# Reshaping a Nanobody Interface, One Mutation at a Time

The target is a DUF5678 domain-containing protein from the bacterium Adhaeribacter.

Target sequence: MYDIEKDFVFFLENENNLKREYKDQYILIREQKVIEGFDSFFAAYKKGLELFAQDKLCIQHCDPRKKLSWINR

Starting binder, a nanobody numbered sequentially from its first residue: QVKLQESGGGLVQPGGSLRLSCASSVPITRFSLMGWYRQAPGKQRELVAGIDRGGSTDYADSVKGRFTISRDDAKNTVFLQMNSLTTEDTAVYYCNAARRLGFEYTPYWGQGTQVTVSS

Structure prediction before any mutation:
Amino acid sequence: MYDIEKDFVFFLENENNLKREYKDQYILIREQKVIEGFDSFFAAYKKGLELFAQDKLCIQHCDPRKKLSWINR
Amino acid sequence: QVKLQESGGGLVQPGGSLRLSCASSVPITRFSLMGWYRQAPGKQRELVAGIDRGGSTDYADSVKGRFTISRDDAKNTVFLQMNSLTTEDTAVYYCNAARRLGFEYTPYWGQGTQVTVSS
């Protein structure tokens, strides 16, 4: 069973680096790895459906002005 | 208990038009993205068109200028207007919606509606 919480933890632990590398992009995360960065949510979702059609998807916006935490996920 | 129901498919001659509807059992404002995918026999399912909550749209290159996606939040329905149809558009068309819960996106699929373009 896919444990999407581990991918959220992965993002939080790497947030500064990911936001620098994928600035303003949407990243599709799976198994604690970035699959790909995209310029739009739509592109990330499309790739997620292509790879994991029936499953929950972890997609994070690398917004340099917003800092996530366990409280404000 | 999200349920998506497509309608409006059928048989149409080349050059004709059809309008597909996708009715949602819940308000469509709950979805961050809705769209249409299609699958022809023996082929992989492909994106046709998508629309986000703010009304921004995206289209597959093969349908740009011919198809229009739209939404009516009051009716909980997303539409696909298909004009200038060709035999290449023959497929089952599926409605898809993405529900966001925090960082997590859950896809929902309709059962599909057949579109057949034939002389």

Every structure and every change in binding described here was computed by a model judging predicted interfaces; none was measured.

## F103G

Phe103 of the binder sits in CDR3, the third of the nanobody's variable loops. In the parent, its ring lay against Ile4, Phe8 and Arg73 of the target. The mutation F103G cut the side chain back to a single hydrogen.

Predicted affinity fell. The model settled on no reliable placement for Gly103, so its contacts could not be read. The likely reason is that glycine has no side chain with which to cover the nonpolar surface of Ile4 and Phe8. The parent kept Phe103.

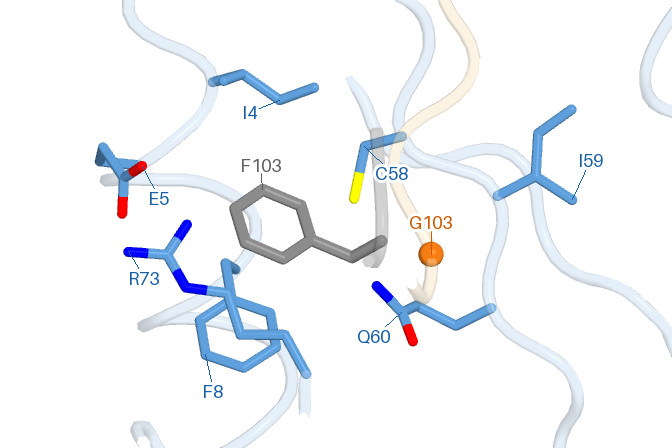
F103G, with the old side chain in gray, the new residue in orange, and target residues including Ile4, Phe8 and Arg73 in blue. Only one of the repeated predictions is pictured each time, with dashes for its possible hydrogen bonds; the discussion ignores those that don't recur across predictions.

## G102D

Gly102, next to Phe103 in CDR3, made only slight contact with the target's Arg73. The mutation G102D placed a negatively charged side chain beside that positively charged residue.

The mutant was predicted to bind more weakly. Asp102 did rest against Arg73, so the added contact and the opposite charge were not enough. Perhaps the loop relied on the small size or flexibility of glycine here. The parent stayed as it was.

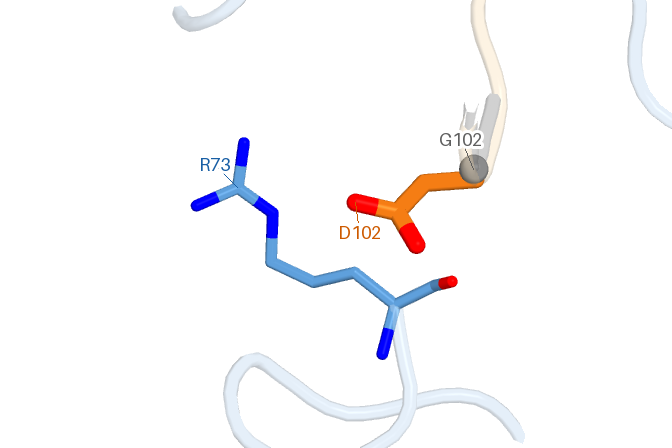
G102D, shown beside Arg73 of the target.

## G102Q

The same glycine, with the same slight touch on Arg73, was next replaced by glutamine. G102Q introduced a longer side chain that is polar but uncharged.

This mutant also ranked lower in predicted affinity. Gln102 lay against Arg73, much as the aspartate had, and again the extra contact brought no predicted gain. That fits the idea that any side chain at this point costs the loop something, although the contacts do not show what. Gly102 was retained.

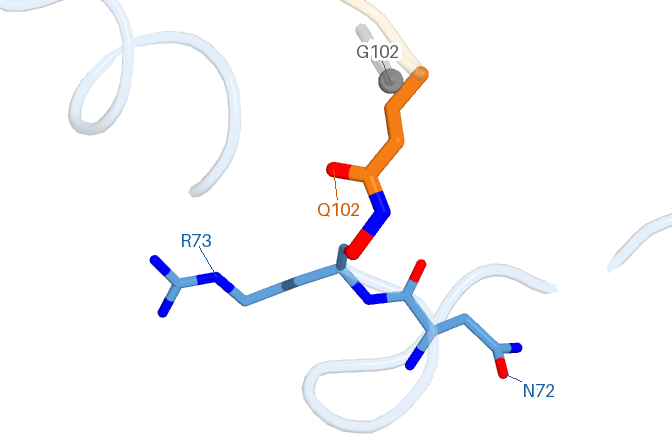
G102Q, shown with Asn72 and Arg73 of the target.

## A98L

Ala98 lies earlier in CDR3, where its small methyl group touched the target's Tyr45. The mutation A98L kept the residue nonpolar but made it considerably bulkier.

Predicted affinity decreased by a large margin. No dependable position emerged for Leu98, so there were no new contacts to compare. A plausible explanation is size: the space beside Tyr45 may suit alanine and little more. The parent carried Ala98 forward.

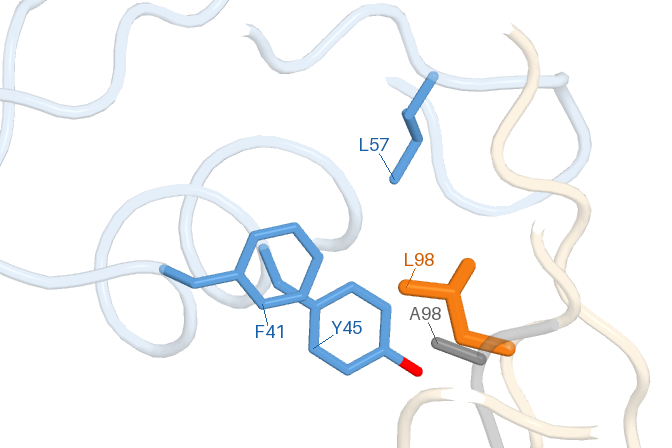
A98L, with Phe41, Tyr45 and Leu57 of the target.

## N96I

Asn96, near the start of CDR3, both packed against the target's Tyr45 and formed a hydrogen bond with it. N96I substituted a branched, purely nonpolar side chain.

The mutation was predicted to weaken binding. Ile96 left Tyr45 and packed on Leu49 instead. Elsewhere, Phe103 gained a hydrogen bond from its backbone to Gln60 and Trp109 touched Gln54, but Leu33 lost Phe42, Phe103 lost Arg73 and Pro107 lost Leu49. Isoleucine's side chain cannot form hydrogen bonds, so the loss of the bond to Tyr45 probably mattered. Asn96 remained in the parent.

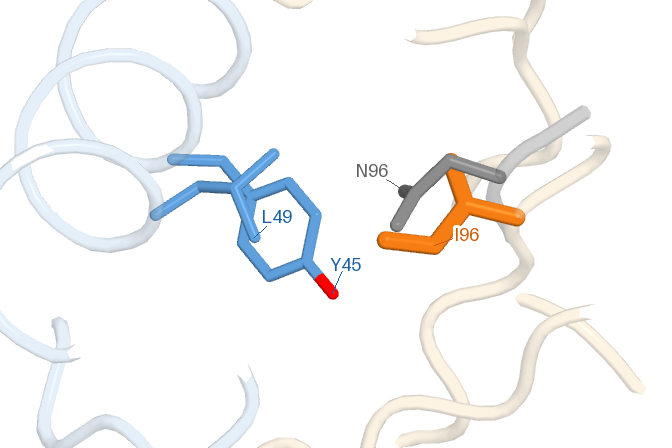
N96I, with Tyr45 and Leu49 of the target.

## F103D

Attention returned to Phe103, whose ring covered Ile4, Phe8 and Arg73 of the target. F103D exchanged it for a small, negatively charged side chain.

The predicted loss of affinity was large. The modelled position of Asp103 was too uncertain to interpret. Arg73 might have welcomed a negative charge, but a charged group is a poor partner for Ile4 and Phe8, which is the likelier reason for the result. The parent was unchanged.

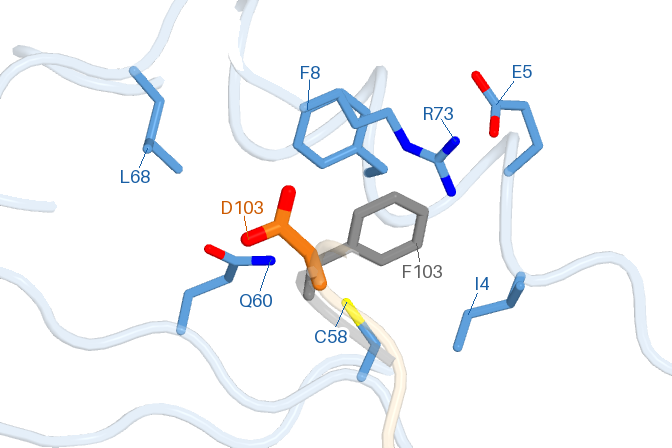
F103D, with target residues including Ile4, Phe8 and Arg73.

## P107L

Pro107, towards the end of CDR3, packed against Leu49 and Asp55 of the target. P107L offered another nonpolar side chain, but without proline's ring, which restrains the backbone.

The mutant ranked far lower in predicted affinity. Leu107 had no trustworthy placement. Since nonpolar character was preserved, the loss may reflect a loop that had become less rigid, though no contacts were available to test this. Pro107 was kept.

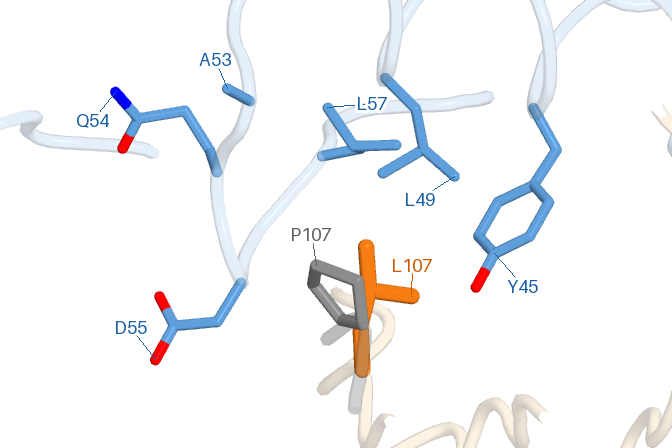
P107L, with target residues including Leu49 and Asp55.

## F103W

Here Phe103, still packed on Ile4, Phe8 and Arg73, gave way to a larger aromatic residue, tryptophan, in the mutation F103W.

Predicted affinity fell once more. Yet Trp103 kept all three of the old contacts and added Glu5, Cys58 and Gln60. The contact list therefore does not explain the drop. One possibility is that the bulkier ring system fitted at some cost to its surroundings. More contacts did not mean tighter predicted binding, and the parent kept phenylalanine.

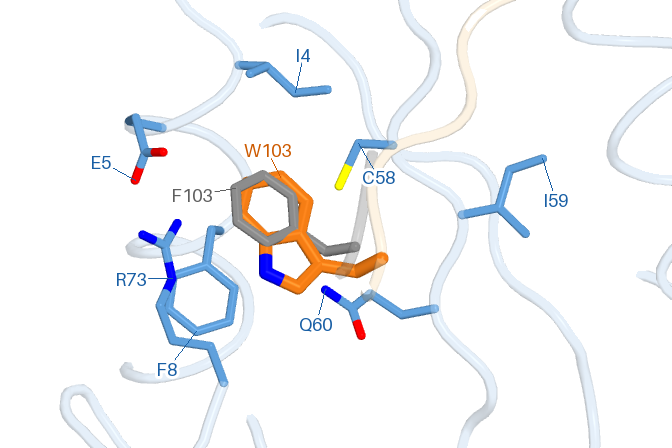
F103W, with target residues including Ile4, Glu5, Phe8 and Arg73.

## N96F

Asn96, hydrogen-bonded to the target's Tyr45 and packed against it, was replaced by phenylalanine. N96F put an aromatic ring where another aromatic residue was waiting.

The mutation was predicted to weaken binding severely. The model could not place Phe96 with any assurance. Like isoleucine, phenylalanine has no side-chain group able to replace the asparagine's hydrogen bond, and that shared deficiency is a reasonable explanation for both results. The parent retained Asn96.

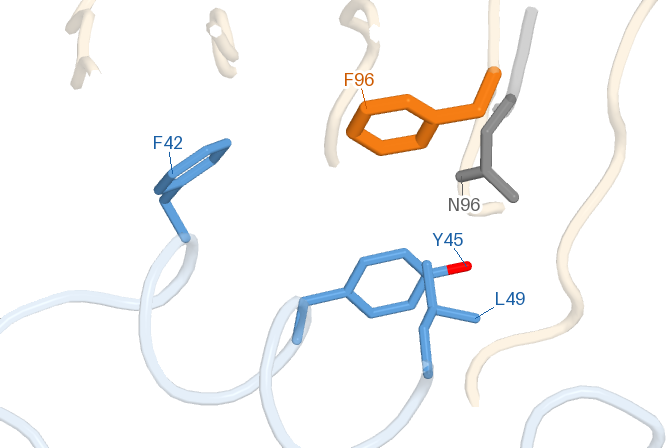
N96F, with Phe42, Tyr45 and Leu49 of the target.

## F103L

Another mutation at the Phe103 position, F103L, kept a nonpolar side chain facing Ile4, Phe8 and Arg73 but removed the aromatic ring.

The mutant was predicted to bind much more weakly. Leu103 could not be positioned reliably. Leucine is greasy but smaller and not aromatic, which suggests that nonpolar character alone does not satisfy this site. Why it fared worse than glycine had is not something the contacts reveal. Phe103 stayed.

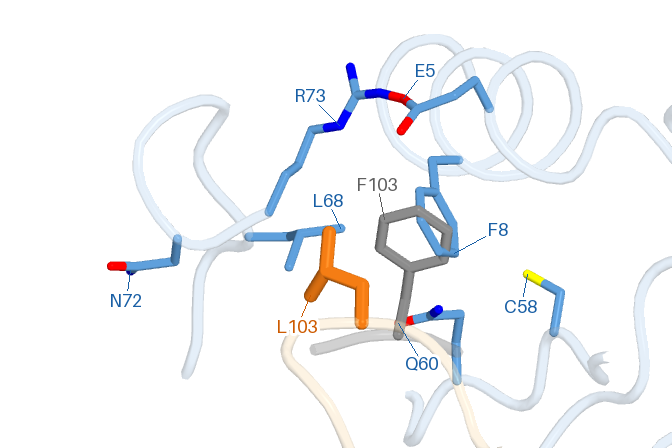
F103L, with target residues including Phe8, Cys58 and Arg73.

## Y105D

Tyr105, in the middle of the CDR3 contact surface, packed on Phe41 and Ile59 of the target, while its backbone shared a hydrogen bond with the backbone of Leu57. Y105D replaced the large aromatic side chain with a short, charged one.

Predicted affinity dropped sharply. No steady arrangement was found for Asp105. A negative charge is poorly suited to a nonpolar neighborhood formed by Phe41 and Ile59, which probably accounts for much of the loss. The parent kept its tyrosine.

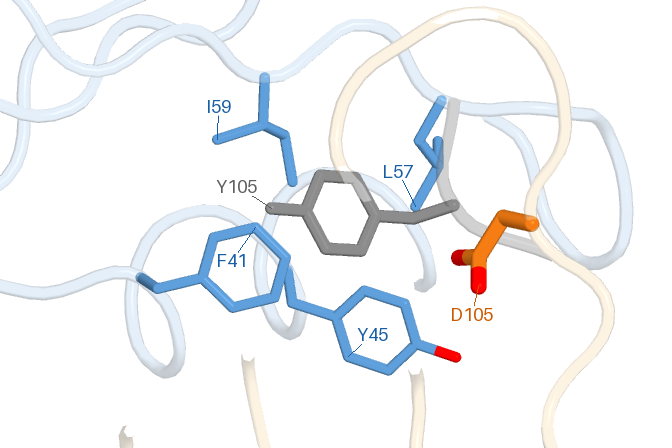
Y105D, with Phe41, Tyr45, Leu57 and Ile59 of the target.

## P107R

Pro107, in contact with Leu49 and Asp55, was now changed to arginine. P107R brought a long, positively charged side chain close to the negative charge of Asp55.

The predicted decrease in affinity was large. The model gave no dependable position for Arg107, so whether it met Asp55 is unknown. Leucine had failed to preserve predicted affinity here as well, and the feature missing from both replacements is proline's restraint on the backbone. Pro107 remained.

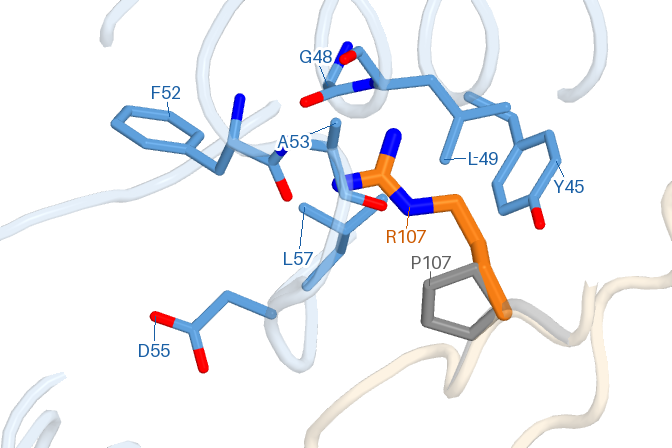
P107R, with the mutant laid onto the parent's pose near target residues including Leu49 and Asp55.

## G102E

Gly102, barely in reach of Arg73, was replaced by glutamate. G102E supplied the same negative charge as aspartate on a longer side chain.

The mutant ranked far lower in predicted affinity. Its position at the interface was left unresolved. Opposite charge again failed to bring a predicted benefit, and all three side chains tried in place of this glycine were unfavorable, consistent with a need for something small or flexible. The parent held on to Gly102.

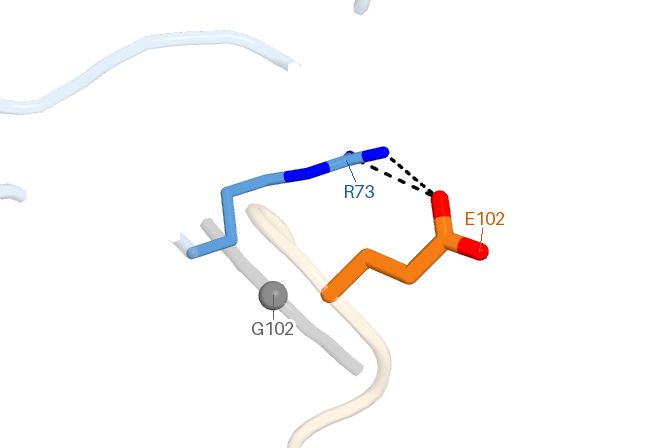
G102E, shown beside Arg73 of the target.

## L33M

Leu33 sits in CDR1, the first variable loop, where it packed against Phe41, Phe42 and Tyr45 of the target. L33M substituted a nonpolar side chain that is longer and unbranched.

Predicted affinity rose. Met33 touched the same three aromatic residues, so the contact list does not explain the gain. Methionine's flexible chain may simply have settled better among the rings. The mutation was carried forward, and the parent now had Met33.

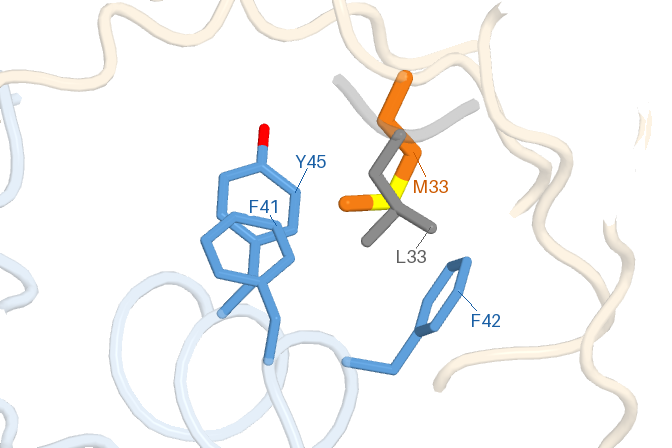
L33M, with Phe41, Phe42 and Tyr45 of the target.

## Y105S

In the new parent, Tyr105 still packed on Phe41 and Ile59 and kept its backbone bond with Leu57. Y105S reduced the side chain to a small polar one.

The mutation was predicted to weaken binding. Ser105 preserved the backbone bond and touched Phe41 and Leu57, but no longer reached Ile59. Nearby, Phe103 lost its backbone bond with Ile59 while gaining Glu5; Leu47 gained a contact with Phe42, and Arg100 one with Phe41. The smaller, polar side chain probably covered the nonpolar surface less well. Tyr105 was kept.

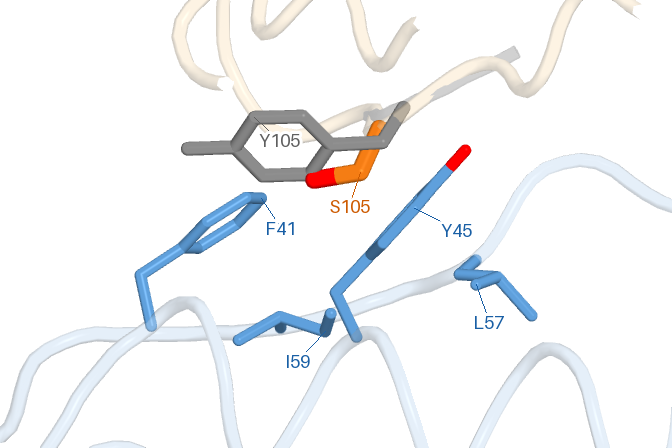
Y105S, with Phe41, Tyr45, Leu57 and Ile59 of the target.

## S32H

Ser32, beside Met33 in CDR1, had no steady contact with the target. S32H replaced its small side chain with a larger, aromatic one.

The mutant was predicted to bind more tightly. His32 packed against the target's Phe41, a contact the serine had lacked. An aromatic ring meeting another at a previously unused position is a likely source of the gain. The parent now carried both Met33 and His32.

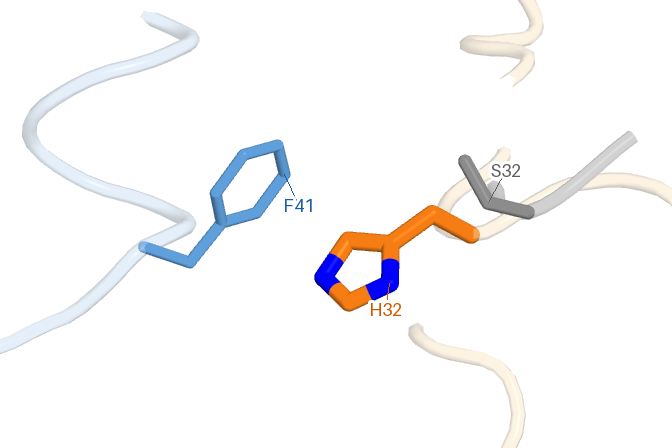
S32H, shown beside Phe41 of the target.

## A98P

Ala98, resting on Tyr45, was replaced by proline. A98P added modest bulk and also restricted the backbone of CDR3.

Predicted affinity fell steeply. Pro98 kept Tyr45 and even added Phe41, while Phe103 gained Glu5 and Pro107 gained Tyr45. Against this, Phe103 lost its backbone bond with Ile59, Pro107 lost Asp55, and Trp109 lost its hydrogen bond to the backbone of Ala53. The stiffer residue may have shifted the loop away from these partners. Ala98 stayed in the parent.

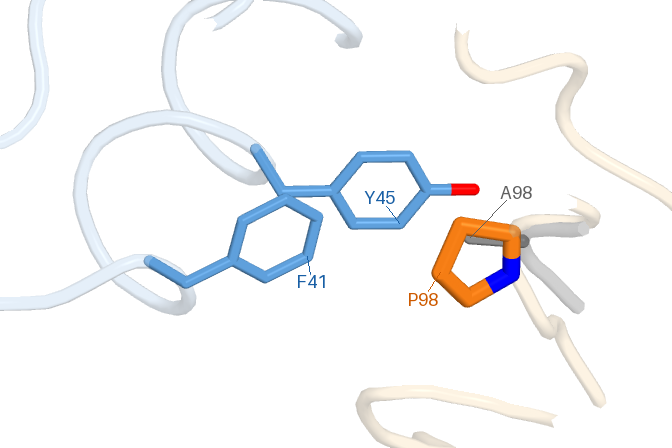
A98P, with Phe41 and Tyr45 of the target.

## E104F

Glu104, in CDR3, packed on Ile4 and Lys56 of the target and formed a salt bridge with Lys56. E104F exchanged its negative charge for an aromatic ring.

The mutant ranked lower in predicted affinity. Phe104 still touched both Ile4 and Lys56, but the salt bridge was gone. Phe103 lost its contact with Ile4 and its backbone bond with Ile59, gaining a backbone hydrogen bond to Gln60; Arg100 also moved away from the like charge of Lys66. The missing charge pair is the most direct explanation. Glu104 was retained.

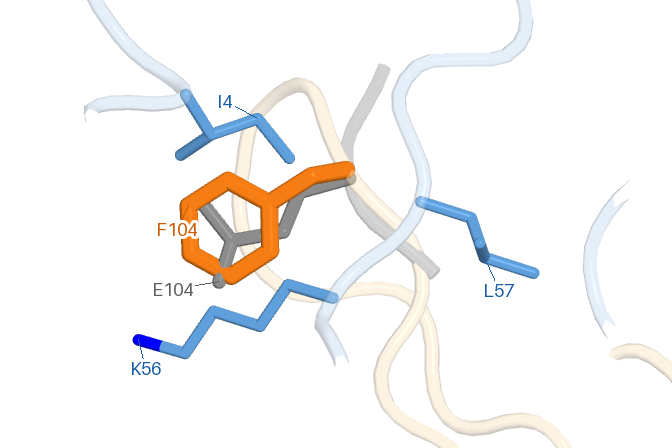
E104F, with Ile4, Lys56 and Leu57 of the target.

## D58E

Asp58 belongs to CDR2, the second variable loop, and packed against Phe42 of the target. D58E kept the negative charge and lengthened the side chain by one carbon.

The mutation was predicted to strengthen binding. Glu58 still packed on Phe42, while Met33 lost its contact with Tyr45, so the listed contacts offer no clear reason. The longer side chain may have lain more comfortably against the ring. Glu58 joined Met33 and His32.

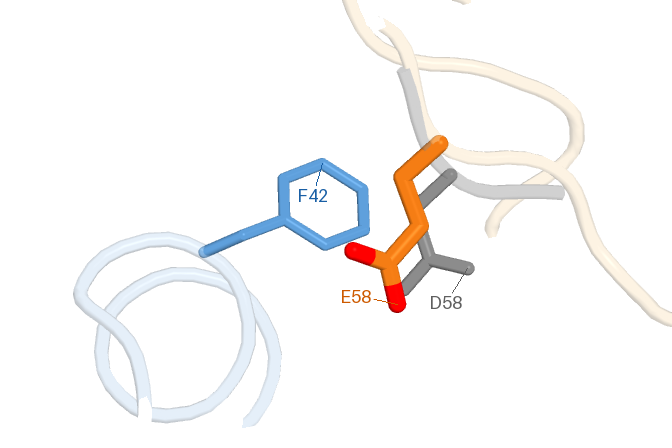
D58E, shown beside Phe42 of the target.

## The best design

The best design carried L33M, S32H and D58E, and its predicted affinity was far higher than that of the starting nanobody.

Final binder sequence: QVKLQESGGGLVQPGGSLRLSCASSVPITRFHMMGWYRQAPGKQRELVAGIDRGGSTEYADSVKGRFTISRDDAKNTVFLQMNSLTTEDTAVYYCNAARRLGFEYTPYWGQGTQVTVSS

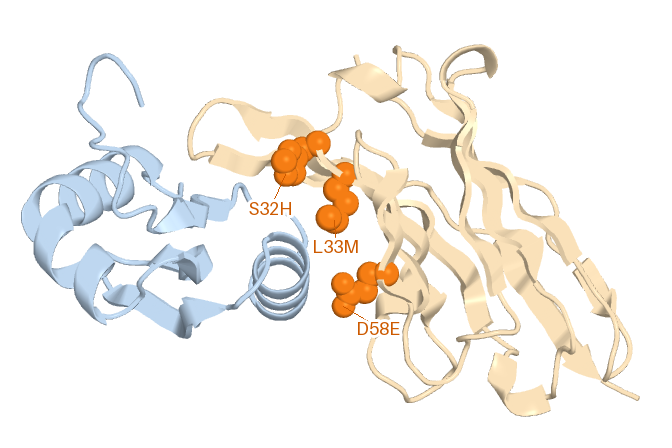
The whole final complex, with the target in pale blue, the binder in pale orange, and the side chains that differ from the start as orange spheres.

## What this target wants from a binder

The predictions favor a CDR3 that presents a precise set of side chains. Position 103 calls for phenylalanine against Ile4 and Phe8: smaller, charged and larger replacements all lost predicted affinity. Position 105 favors tyrosine over aspartate or serine, in keeping with its nonpolar neighbors Phe41 and Ile59. Position 104 favors glutamate, which can pair with Lys56, though only one alternative was tried.

Asparagine at 96 suits Tyr45, probably through its hydrogen bond, which neither nonpolar replacement could supply. Alanine at 98, glycine at 102 and proline at 107 also appear best left alone. Bulk, backbone stiffness or lost restraint may explain those results, but the evidence is indirect. Near Arg73 and Asp55, adding an opposite charge at positions 102 and 107 was no remedy.

The predicted gains came from the other two loops, facing Phe41 and Phe42. There the predictions favor methionine at 33, an aromatic histidine at 32 and glutamate at 58. Each was tested singly on the parent of its time, so each gain belongs to its own mutation, even where the cause is unclear.

Tyr37, Leu47 and Trp109 also touch the target, but they were never varied, so their importance remains open. The broader lesson is to match size, polarity and charge to the neighboring target residues, and not to judge a mutation by its number of contacts alone.